# Redesigning a minibinder against a type I restriction-modification S subunit

The target is subunit S of a type I restriction-modification system from Bacilli, or possibly one domain of it. S subunits determine which DNA sequence these systems recognize.

Target sequence: MKIFFNIDNWEQRKLGELVHGFNYGLNAAATSFDGENKYLRITDIDDSSHEFIQDGVTSPETDLENADDYLLHEGDILFVRTGASVGKTYRYKYSDGKVYYAGFLIKASIKSEFDSEFVFQNTLTDRYNKFIKVISQRSGQPGVNAEEYRTFQILIPSFEEQNEIGRLLKKK

Starting binder, 73 residues: RSALEFLKEFIKELIGMESGDPEEARVVIRDYAKNISKSELENLYEELKEEAEKAPPFAKKTIEILKEIIEER

Predicted starting complex, target first:
């Protein structure tokens, strides 16, 4: 490590301040892969690697003509909103192809002034896991919705520090 | 909150939906159900089946999935 990090200058920010928005996915069934339009569902996110497992990949069984809002783009992070894997995350990579996401997932579109890998790595921490445990146990809600995800707090360093930390943690 | 309360609220959300993926619903229902007794699941099924029968086809499928999971036990 040749980079000095000045932790005293890190600012605590809510996840909601780091995103353009949160959007729920397609409420469609899956069908046989059509050769182009991939459908990412909660079971397609590997619990360990957090990668999109594409063995047996599917396509959304719906008209996609007006579904551009359900496409993933560079810098997007998916959050599982329900079930036993609530809080599980995936960060979009162009190498995964043309990907639509399903309705039990929430897309966070990370603002360009923040490093999306850095933000993603913050969802792999014990602090995040404790946040999910607490917030998912609150009465009146089955899982974690977009309003609740907005409240997760992340310590934000300079953009250059975010890039370096994200790059170092990704190599693991 | 108990696993039973989470499952009940989840199925009620699905009953209100026009469409969805039945196999994703099956995964979520199965995950919740593994910490719930068979008799509690049977009681939940009986509580919700009438409401689901009045709902769109996806909701009918979700209650059938619950029944299938109970029968596997």
């Amino acid at each position: 490590m040749k980079i000095f990090f000045n932790i005293d200058n890190w600012e605590q920010r809510k996840l909601g301040e780091l995103v353009h928005g949160f959007n729920y996915g397609l409420n469609a069934a899956a069908t046989s892969f059509d050769g182009e339009n991939k459908y990412l569902r909660i079971t397609d996110i590997d619990d360990s690697s957090h990668e999109f497992i594409q063995d047996g990949v599917t396509s959304p069984e719906t008209d996609l003509e007006n579904a551009d809002d359900y496409l993933l783009h560079e810098g997007d992070i998916l959050f599982v909103r329900t079930g036993a894997s609530v809080g599980k995350t995936y960060r979009y990579k162009y190498s995964d192809g043309k990907v639509y996401y399903a309705g039990f997932l929430i897309k966070a579109s990370i603002k360009s002034e923040f490093d999306s890998e850095f933000v993603f790595q913050n969802t792999l921490t014990d602090r995040y896991n404790k946040f999910i445990k607490v917030i998912s146990q609150r009465s009146g809600q089955p899982g974690v919705n977009a309003e609740e995800y907005r409240t997760f707090q992340i310590l934000i360093p300079s953009f250059e520090e975010q890039n370096e930390i994200g790059r170092l943690l990704k190599k693991k | 909150r108990s696993a039973l309360e989470f499952l009940k609220e989840f199925i009620k959300e699905l009953i209100g939906m026009e469409s969805g993926d039945p196999e994703e619903a099956r995964v979520v229902i199965r995950d919740y159900a593994k910490n719930i007794s068979k008799s509690e699941l049977e009681n939940l099924y009986e509580e919700l089946k009438e409401e689901a029968e009045k709902a769109p086809p996806f909701a009918k499928k979700t209650i059938e999935i619950l029944k299938e999971i109970i029968e596997e036990r």

The site is mostly loops, taking in target N27–A30, R41–T43, R81–A84, F104, Q137 and S139–G143. The binder faces it with its N-terminus, its first two helices and the loop joining them. Every structure and effect here comes from a computational model and, however plausible, has not been checked by experiment.

Each round makes replacements in the parent, the best binder so far, and is compared with it.

## Round 1: F6L+E13D

Binder F6 rests against target Q137, and E13 forms a salt bridge with target R81. With leucine and aspartate there, predicted binding is reduced. L6 only grazes target Q141 and P142, and D13 has no stable partner. Aspartate keeps the charge but is probably too short to reach R81.

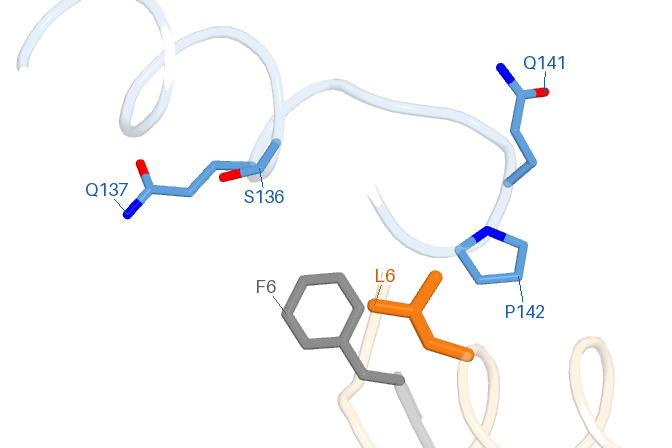
F6L near target Q137, Q141 and P142, with the old side chain gray, the new one orange and target residues blue. Here and below, any dashes link polar atoms that lie close in one sampled model; a bond that most other predictions lack is treated as absent in the text.

## Round 2: R1M+F6Q

Binder R1 hydrogen-bonds to the backbone of target Q141, while F6 lies on target Q137. This pair is predicted to strengthen binding and becomes the parent. M1 lies along target G140, Q141 and P142, and Q6 also meets P142. Binder V28 and Y32 gain contacts with target T82. Flexible, uncharged side chains may fit the glycine- and proline-containing loop better, though neither replacement is tested alone.

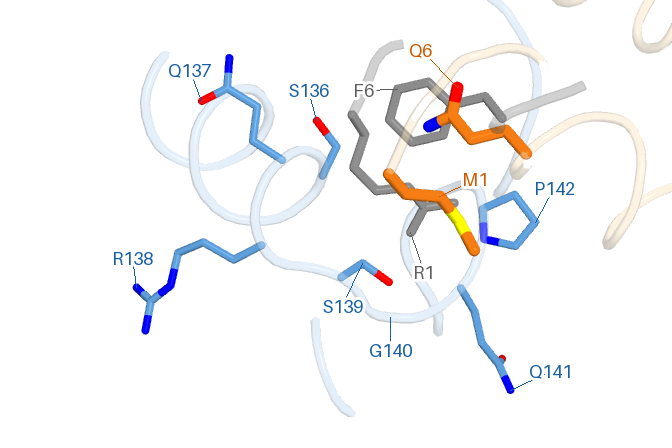
R1M and F6Q beside target residues S136 to P142.

## Round 3: F10W+E24F+V28H

All three original side chains touch target F104. Binder E24 also contacts target R41 and I42, hydrogen-bonding to the I42 backbone, and V28 meets target T82 and G83. The variant is a far poorer predicted binder, and the model cannot place it reliably. Three larger rings probably overcrowd the surface around F104.

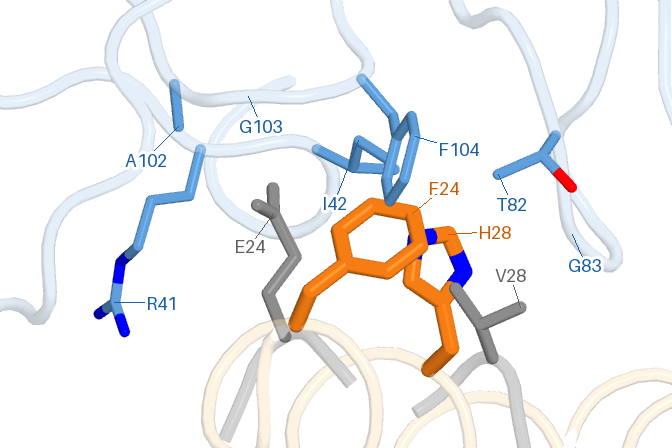
E24F and V28H among target R41, I42, T82, G83 and F104.

## Round 4: E13N+G20V+E24R

Binder E13 pairs with target R81, G20 makes a main-chain hydrogen bond with target A29, and E24 sits against target R41, I42 and F104. Predicted binding drops sharply, and no dependable pose emerges. Removing two acids and adding an arginine plausibly clashes with the target's positive charges, and valine may strain the binder loop.

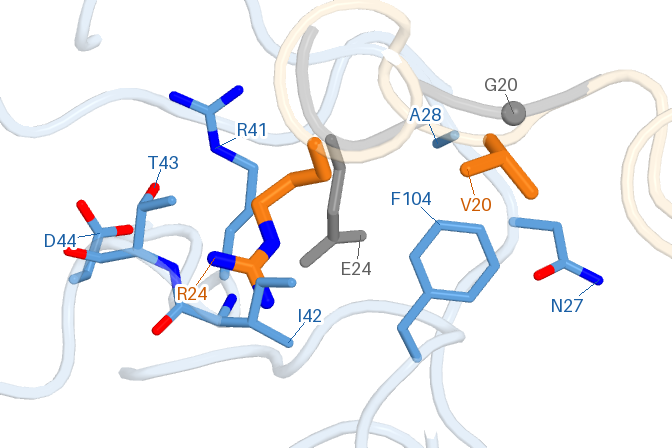
E24R and G20V, overlaid on the parent's pose, near target N27, A28, R41 and I42.

## Round 5: V28T+Y32I

Binder V28 nestles against target T82, G83 and F104, and Y32 hydrogen-bonds to T82. These replacements are predicted to be very harmful. T28 only brushes the same residues, and I32 makes no lasting contact. Threonine is valine-sized but polar, which may suit this patch poorly, and isoleucine cannot supply tyrosine's hydrogen bond.

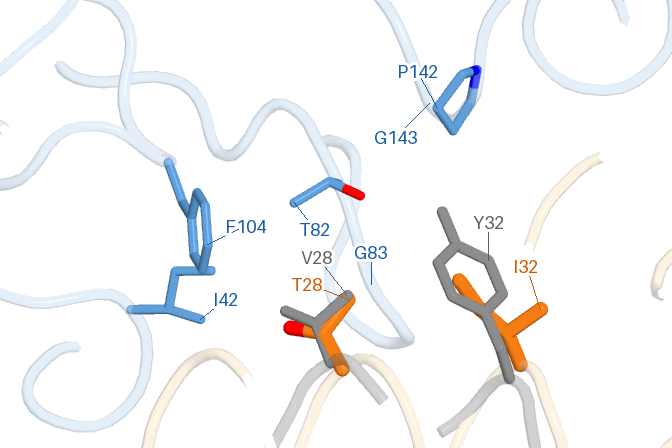
V28T and Y32I facing target T82, G83, F104 and P142.

## Round 6: L14H+V28L

Binder L14 and V28 both lean on target F104, with V28 also covering target T82 and G83. Predicted binding is greatly reduced. Both new side chains still reach F104, but L28 trades T82 and G83 for target I42. Touching F104 seems insufficient; shape at 28 or polarity at 14 may be the problem.

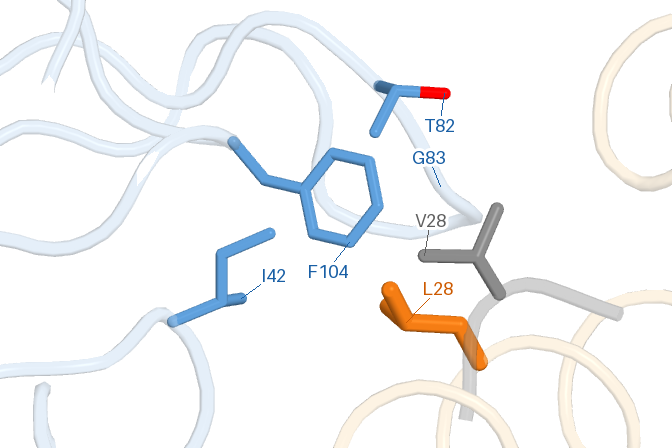
V28L with target I42, T82, G83 and F104.

## Round 7: M1K+E24R

Binder M1 covers target G140 to P142, and E24 contacts target R41, I42 and F104. Making both basic is predicted to weaken binding severely, leaving the pose uncertain. As in round 4, repulsion between binder R24 and target R41 is a reasonable suspect.

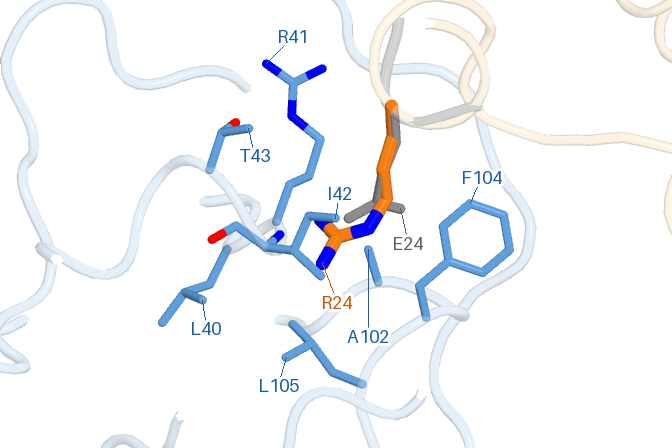
E24R, overlaid on the parent's pose, near target R41, I42, T43 and F104.

## Round 8: A25S+I36V

Binder A25 just skims target F104, and I36, in a loop, has no regular target contact. Predicted binding is improved, so both replacements are carried forward. S25 and V36 engage the target no more than their predecessors, but binder D31 now meets target G83 and Y32 reaches target P142. The second helix may be seated a little differently.

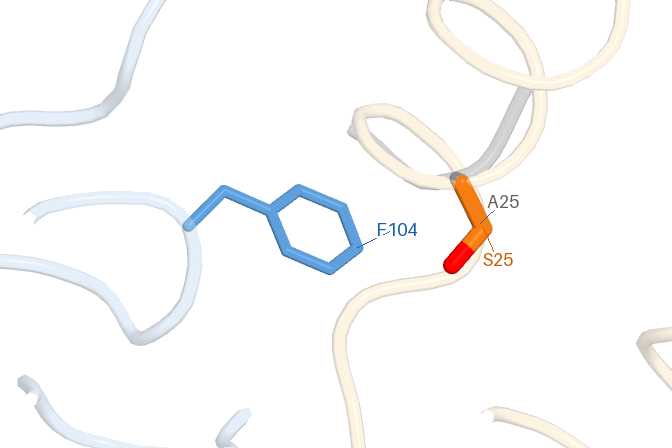
A25S next to target F104.

## Round 9: E9K+Y32A

Binder E9 rests on target P142. Y32 hydrogen-bonds to target T82 and the G83 backbone and lies against G83 and P142. This combination is a much poorer predicted binder. K9 finds the backbone of target G140, but A32 loses the tyrosine's contacts, and binder M1 and D31 slip off target Q141 and G83 respectively. The new hydrogen bond probably cannot make up for a ring spanning two target loops.

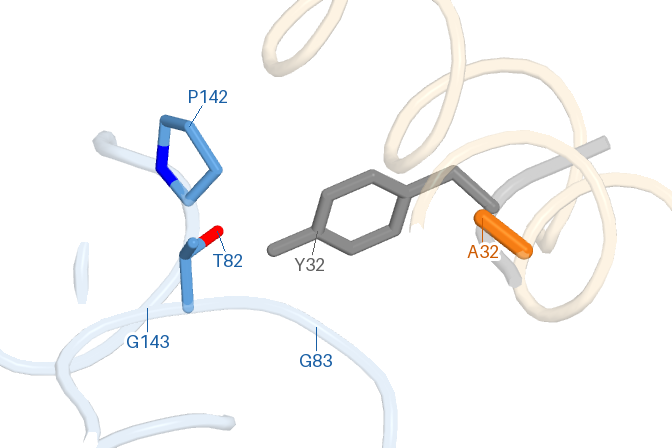
Y32A opposite target T82, G83, P142 and G143.

## Round 10: E13N+L14V

Binder E13 holds the salt bridge to target R81, and L14 contacts target F104. Shortening both is predicted to weaken binding greatly. Neutral N13 has no stable partner, V14 hardly reaches F104, and binder V28, D31 and Y32 each lose a contact. Loosening the first helix appears to unsettle the second.

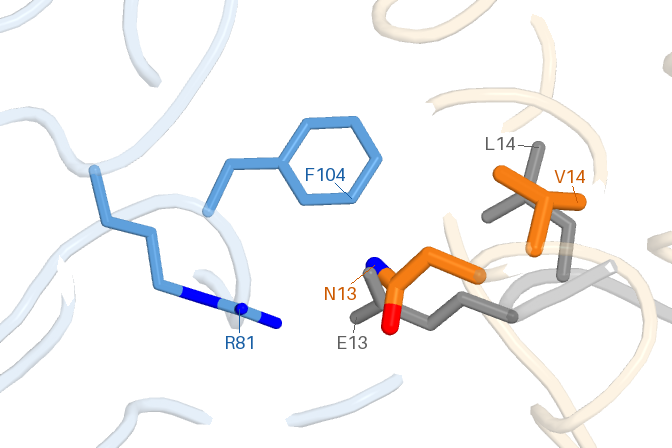
E13N and L14V with target R81 and F104.

## Round 11: S2N+G16K

Neither binder S2, near the N-terminus, nor G16, ending the first helix, consistently touches the target. Predicted binding is essentially unchanged, and the parent stays. N2 and K16 also remain clear of the target, which likely explains the tolerance.

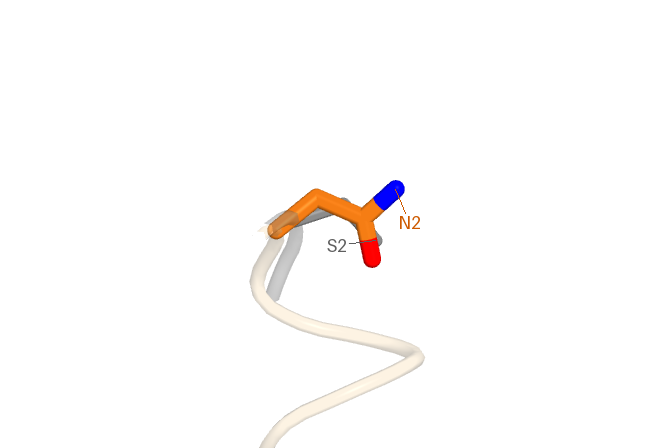
S2N, with no target residue near enough to draw.

## Round 12: D21N+V28A+Y32W

Binder D21 lies on target A29 and pairs with target R41. V28 covers target T82, G83 and F104, while Y32 links T82 and G83 to target P142. Predicted binding falls steeply, with no trustworthy pose. The lost charge, the gap left by alanine and tryptophan's bulk could each contribute.

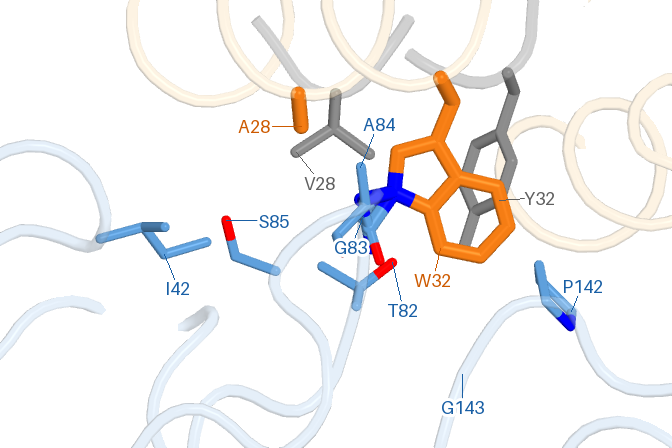
Y32W and V28A near target I42, T82, G83 and P142.

## Round 13: I11L+P56S+T62A

Binder I11 is in the first helix, P56 in a loop and T62 in the fourth helix, none in sustained contact with the target. Together the replacements are predicted to be helpful, and this variant becomes the parent. The new residues also stay off the target, so contacts do not explain the gain. An effect on the binder's own fold is possible.

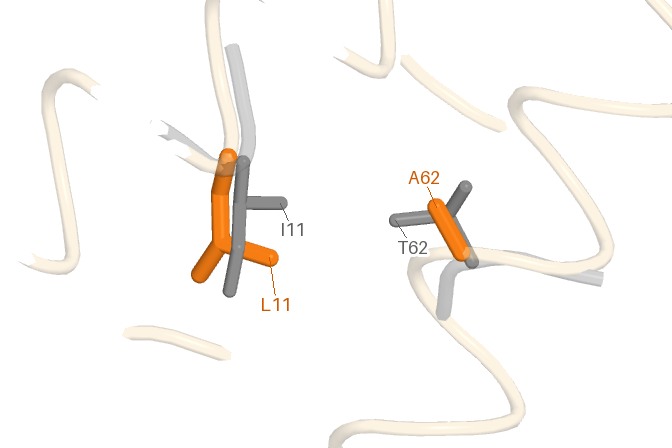
I11L and T62A, with no target residue close enough to show.

## Round 14: E9F+L14Y

Binder E9 touches target P142, and L14 touches target F104. Introducing two aromatics is predicted to be very harmful. F9 lies against target Q141 and P142, but Y14 leaves F104. Binder E13 loses target R81, M17 loses target N27, and E24 loses its hydrogen bond to the target T43 backbone. The added bulk may displace the first helix.

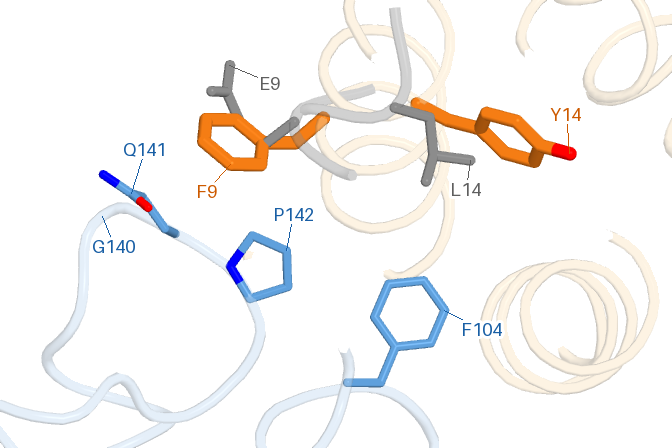
E9F and L14Y near target F104, G140, Q141 and P142.

## Round 15: E13L+D21I+D31L

Binder E13 and D21 form salt bridges with target R81 and R41, and D31 rests on target G83 and A84, hydrogen-bonding to the A84 backbone. With all three hydrophobic, predicted binding is far weaker. The binder adopts another pose, where L31 meets target F5, L13 grazes a separate patch including target W10 and F118, and I21 has no partner. The acids probably help specify the original site.

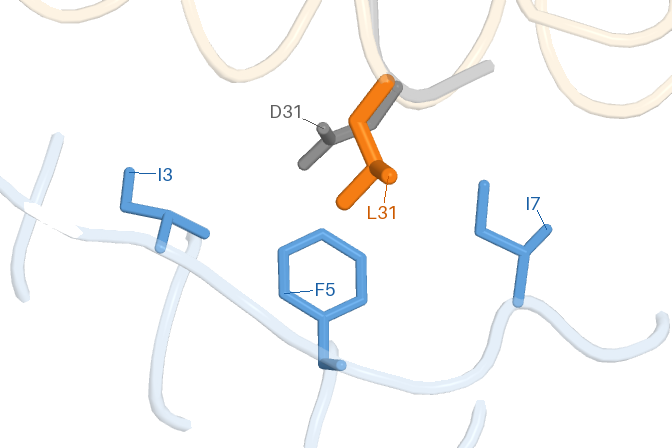
D31L, with the parent overlaid on the new pose, near target I3, F5 and I7.

## Round 16: E9V+G20M+D21I

Binder E9 contacts target P142, G20 bonds to the main chain of target A29, and D21 engages A29 and target R41. The result is a much poorer predicted binder that the model cannot position with confidence. Isoleucine cannot form the salt bridge, and methionine may disfavor the loop shape that glycine allows.

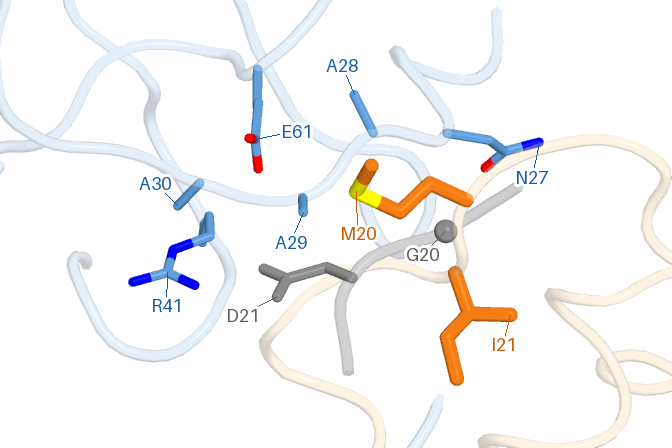
D21I and G20M, overlaid on the parent's pose, near target N27 to A30 and R41.

## Round 17: E9K+E13L

Binder E9 sits on target P142, and E13 pairs with target R81. Predicted binding is strongly reduced. K9 touches P142 and hydrogen-bonds to the target G140 backbone, but L13 scarcely meets R81, and binder M1 and Q6 come off P142. Losing the salt bridge is a likely cause, although the lysine may share responsibility.

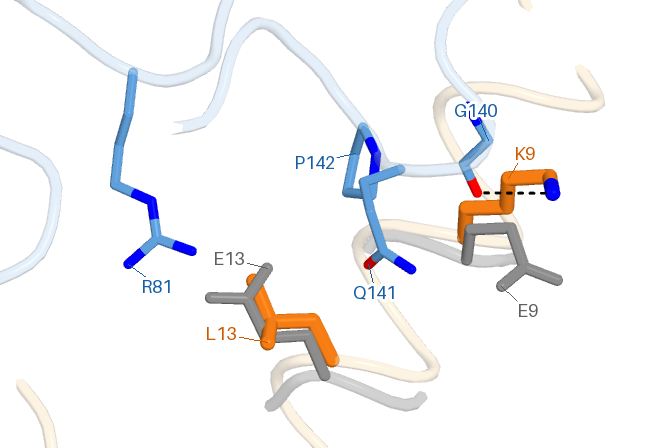
E9K and E13L with target R81, G140, Q141 and P142.

## Round 18: V28I+Y32Q

Binder V28 fits against target T82, G83 and F104, and Y32 hydrogen-bonds to T82 and G83 while touching target P142. This pair is predicted to weaken binding substantially. I28 keeps G83 and F104 but loses T82, Q32 only brushes G83, and binder E24 loses its hydrogen bonds to target T43. Glutamine is polar but seemingly cannot substitute for the ring.

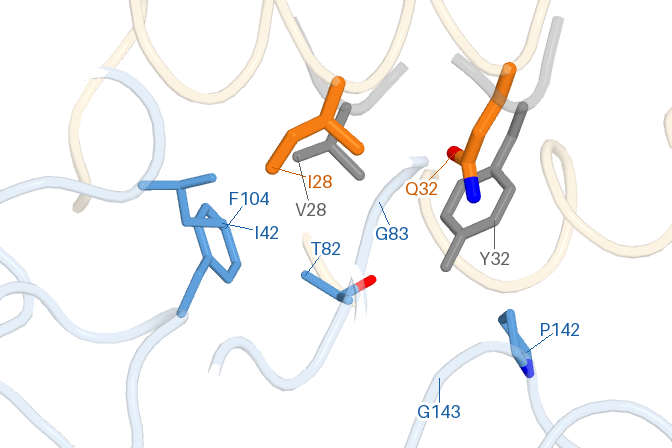
V28I and Y32Q near target I42, T82, G83, F104 and P142.

## What the target wants

The best design comes from round 13 and carries R1M+F6Q+I11L+A25S+I36V+P56S+T62A. It is a far better predicted binder than the start, with a confidently modelled interface.

Final binder: MSALEQLKEFLKELIGMESGDPEESRVVIRDYAKNVSKSELENLYEELKEEAEKASPFAKKAIEILKEIIEER

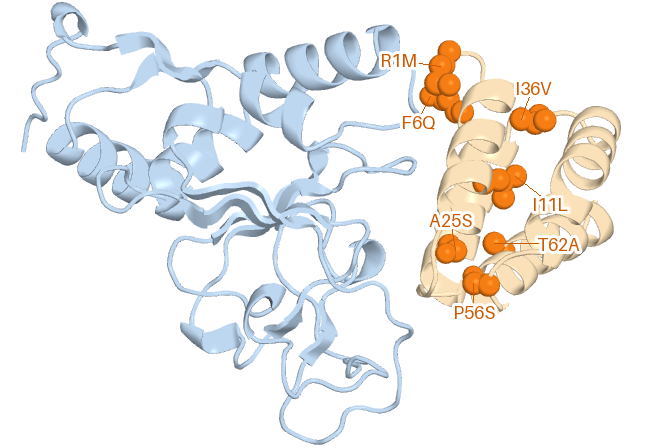
The final complex, with the target pale blue, the binder pale orange and side chains that differ from the start as orange spheres.

Because replacements always come in groups, each position's role is inferred. The predictions favor a nonpolar center of binder F10, L14 and V28 around target F104, with valine's compact shape also fitting target T82 and G83. Tyrosine is favored at 32, where it combines hydrogen bonds to those two residues with ring contact on target P142.

Around this center, the predictions favor acids: binder E13 for target R81, D21 and E23 for target R41, E24 for hydrogen bonds to target I42 and T43, and D31 for the target A84 backbone. Binder M17, S19 and G20 follow the target loop from N27 to A29, with glycine preferred at 20. Binder M1, Q6 and E9 cover target P142.

The changes to avoid are removing or reversing those acidic charges, shortening E13, and altering the size or polarity of the central side chains. The predicted gains come instead from the N-terminal edge and from positions with little or no target contact.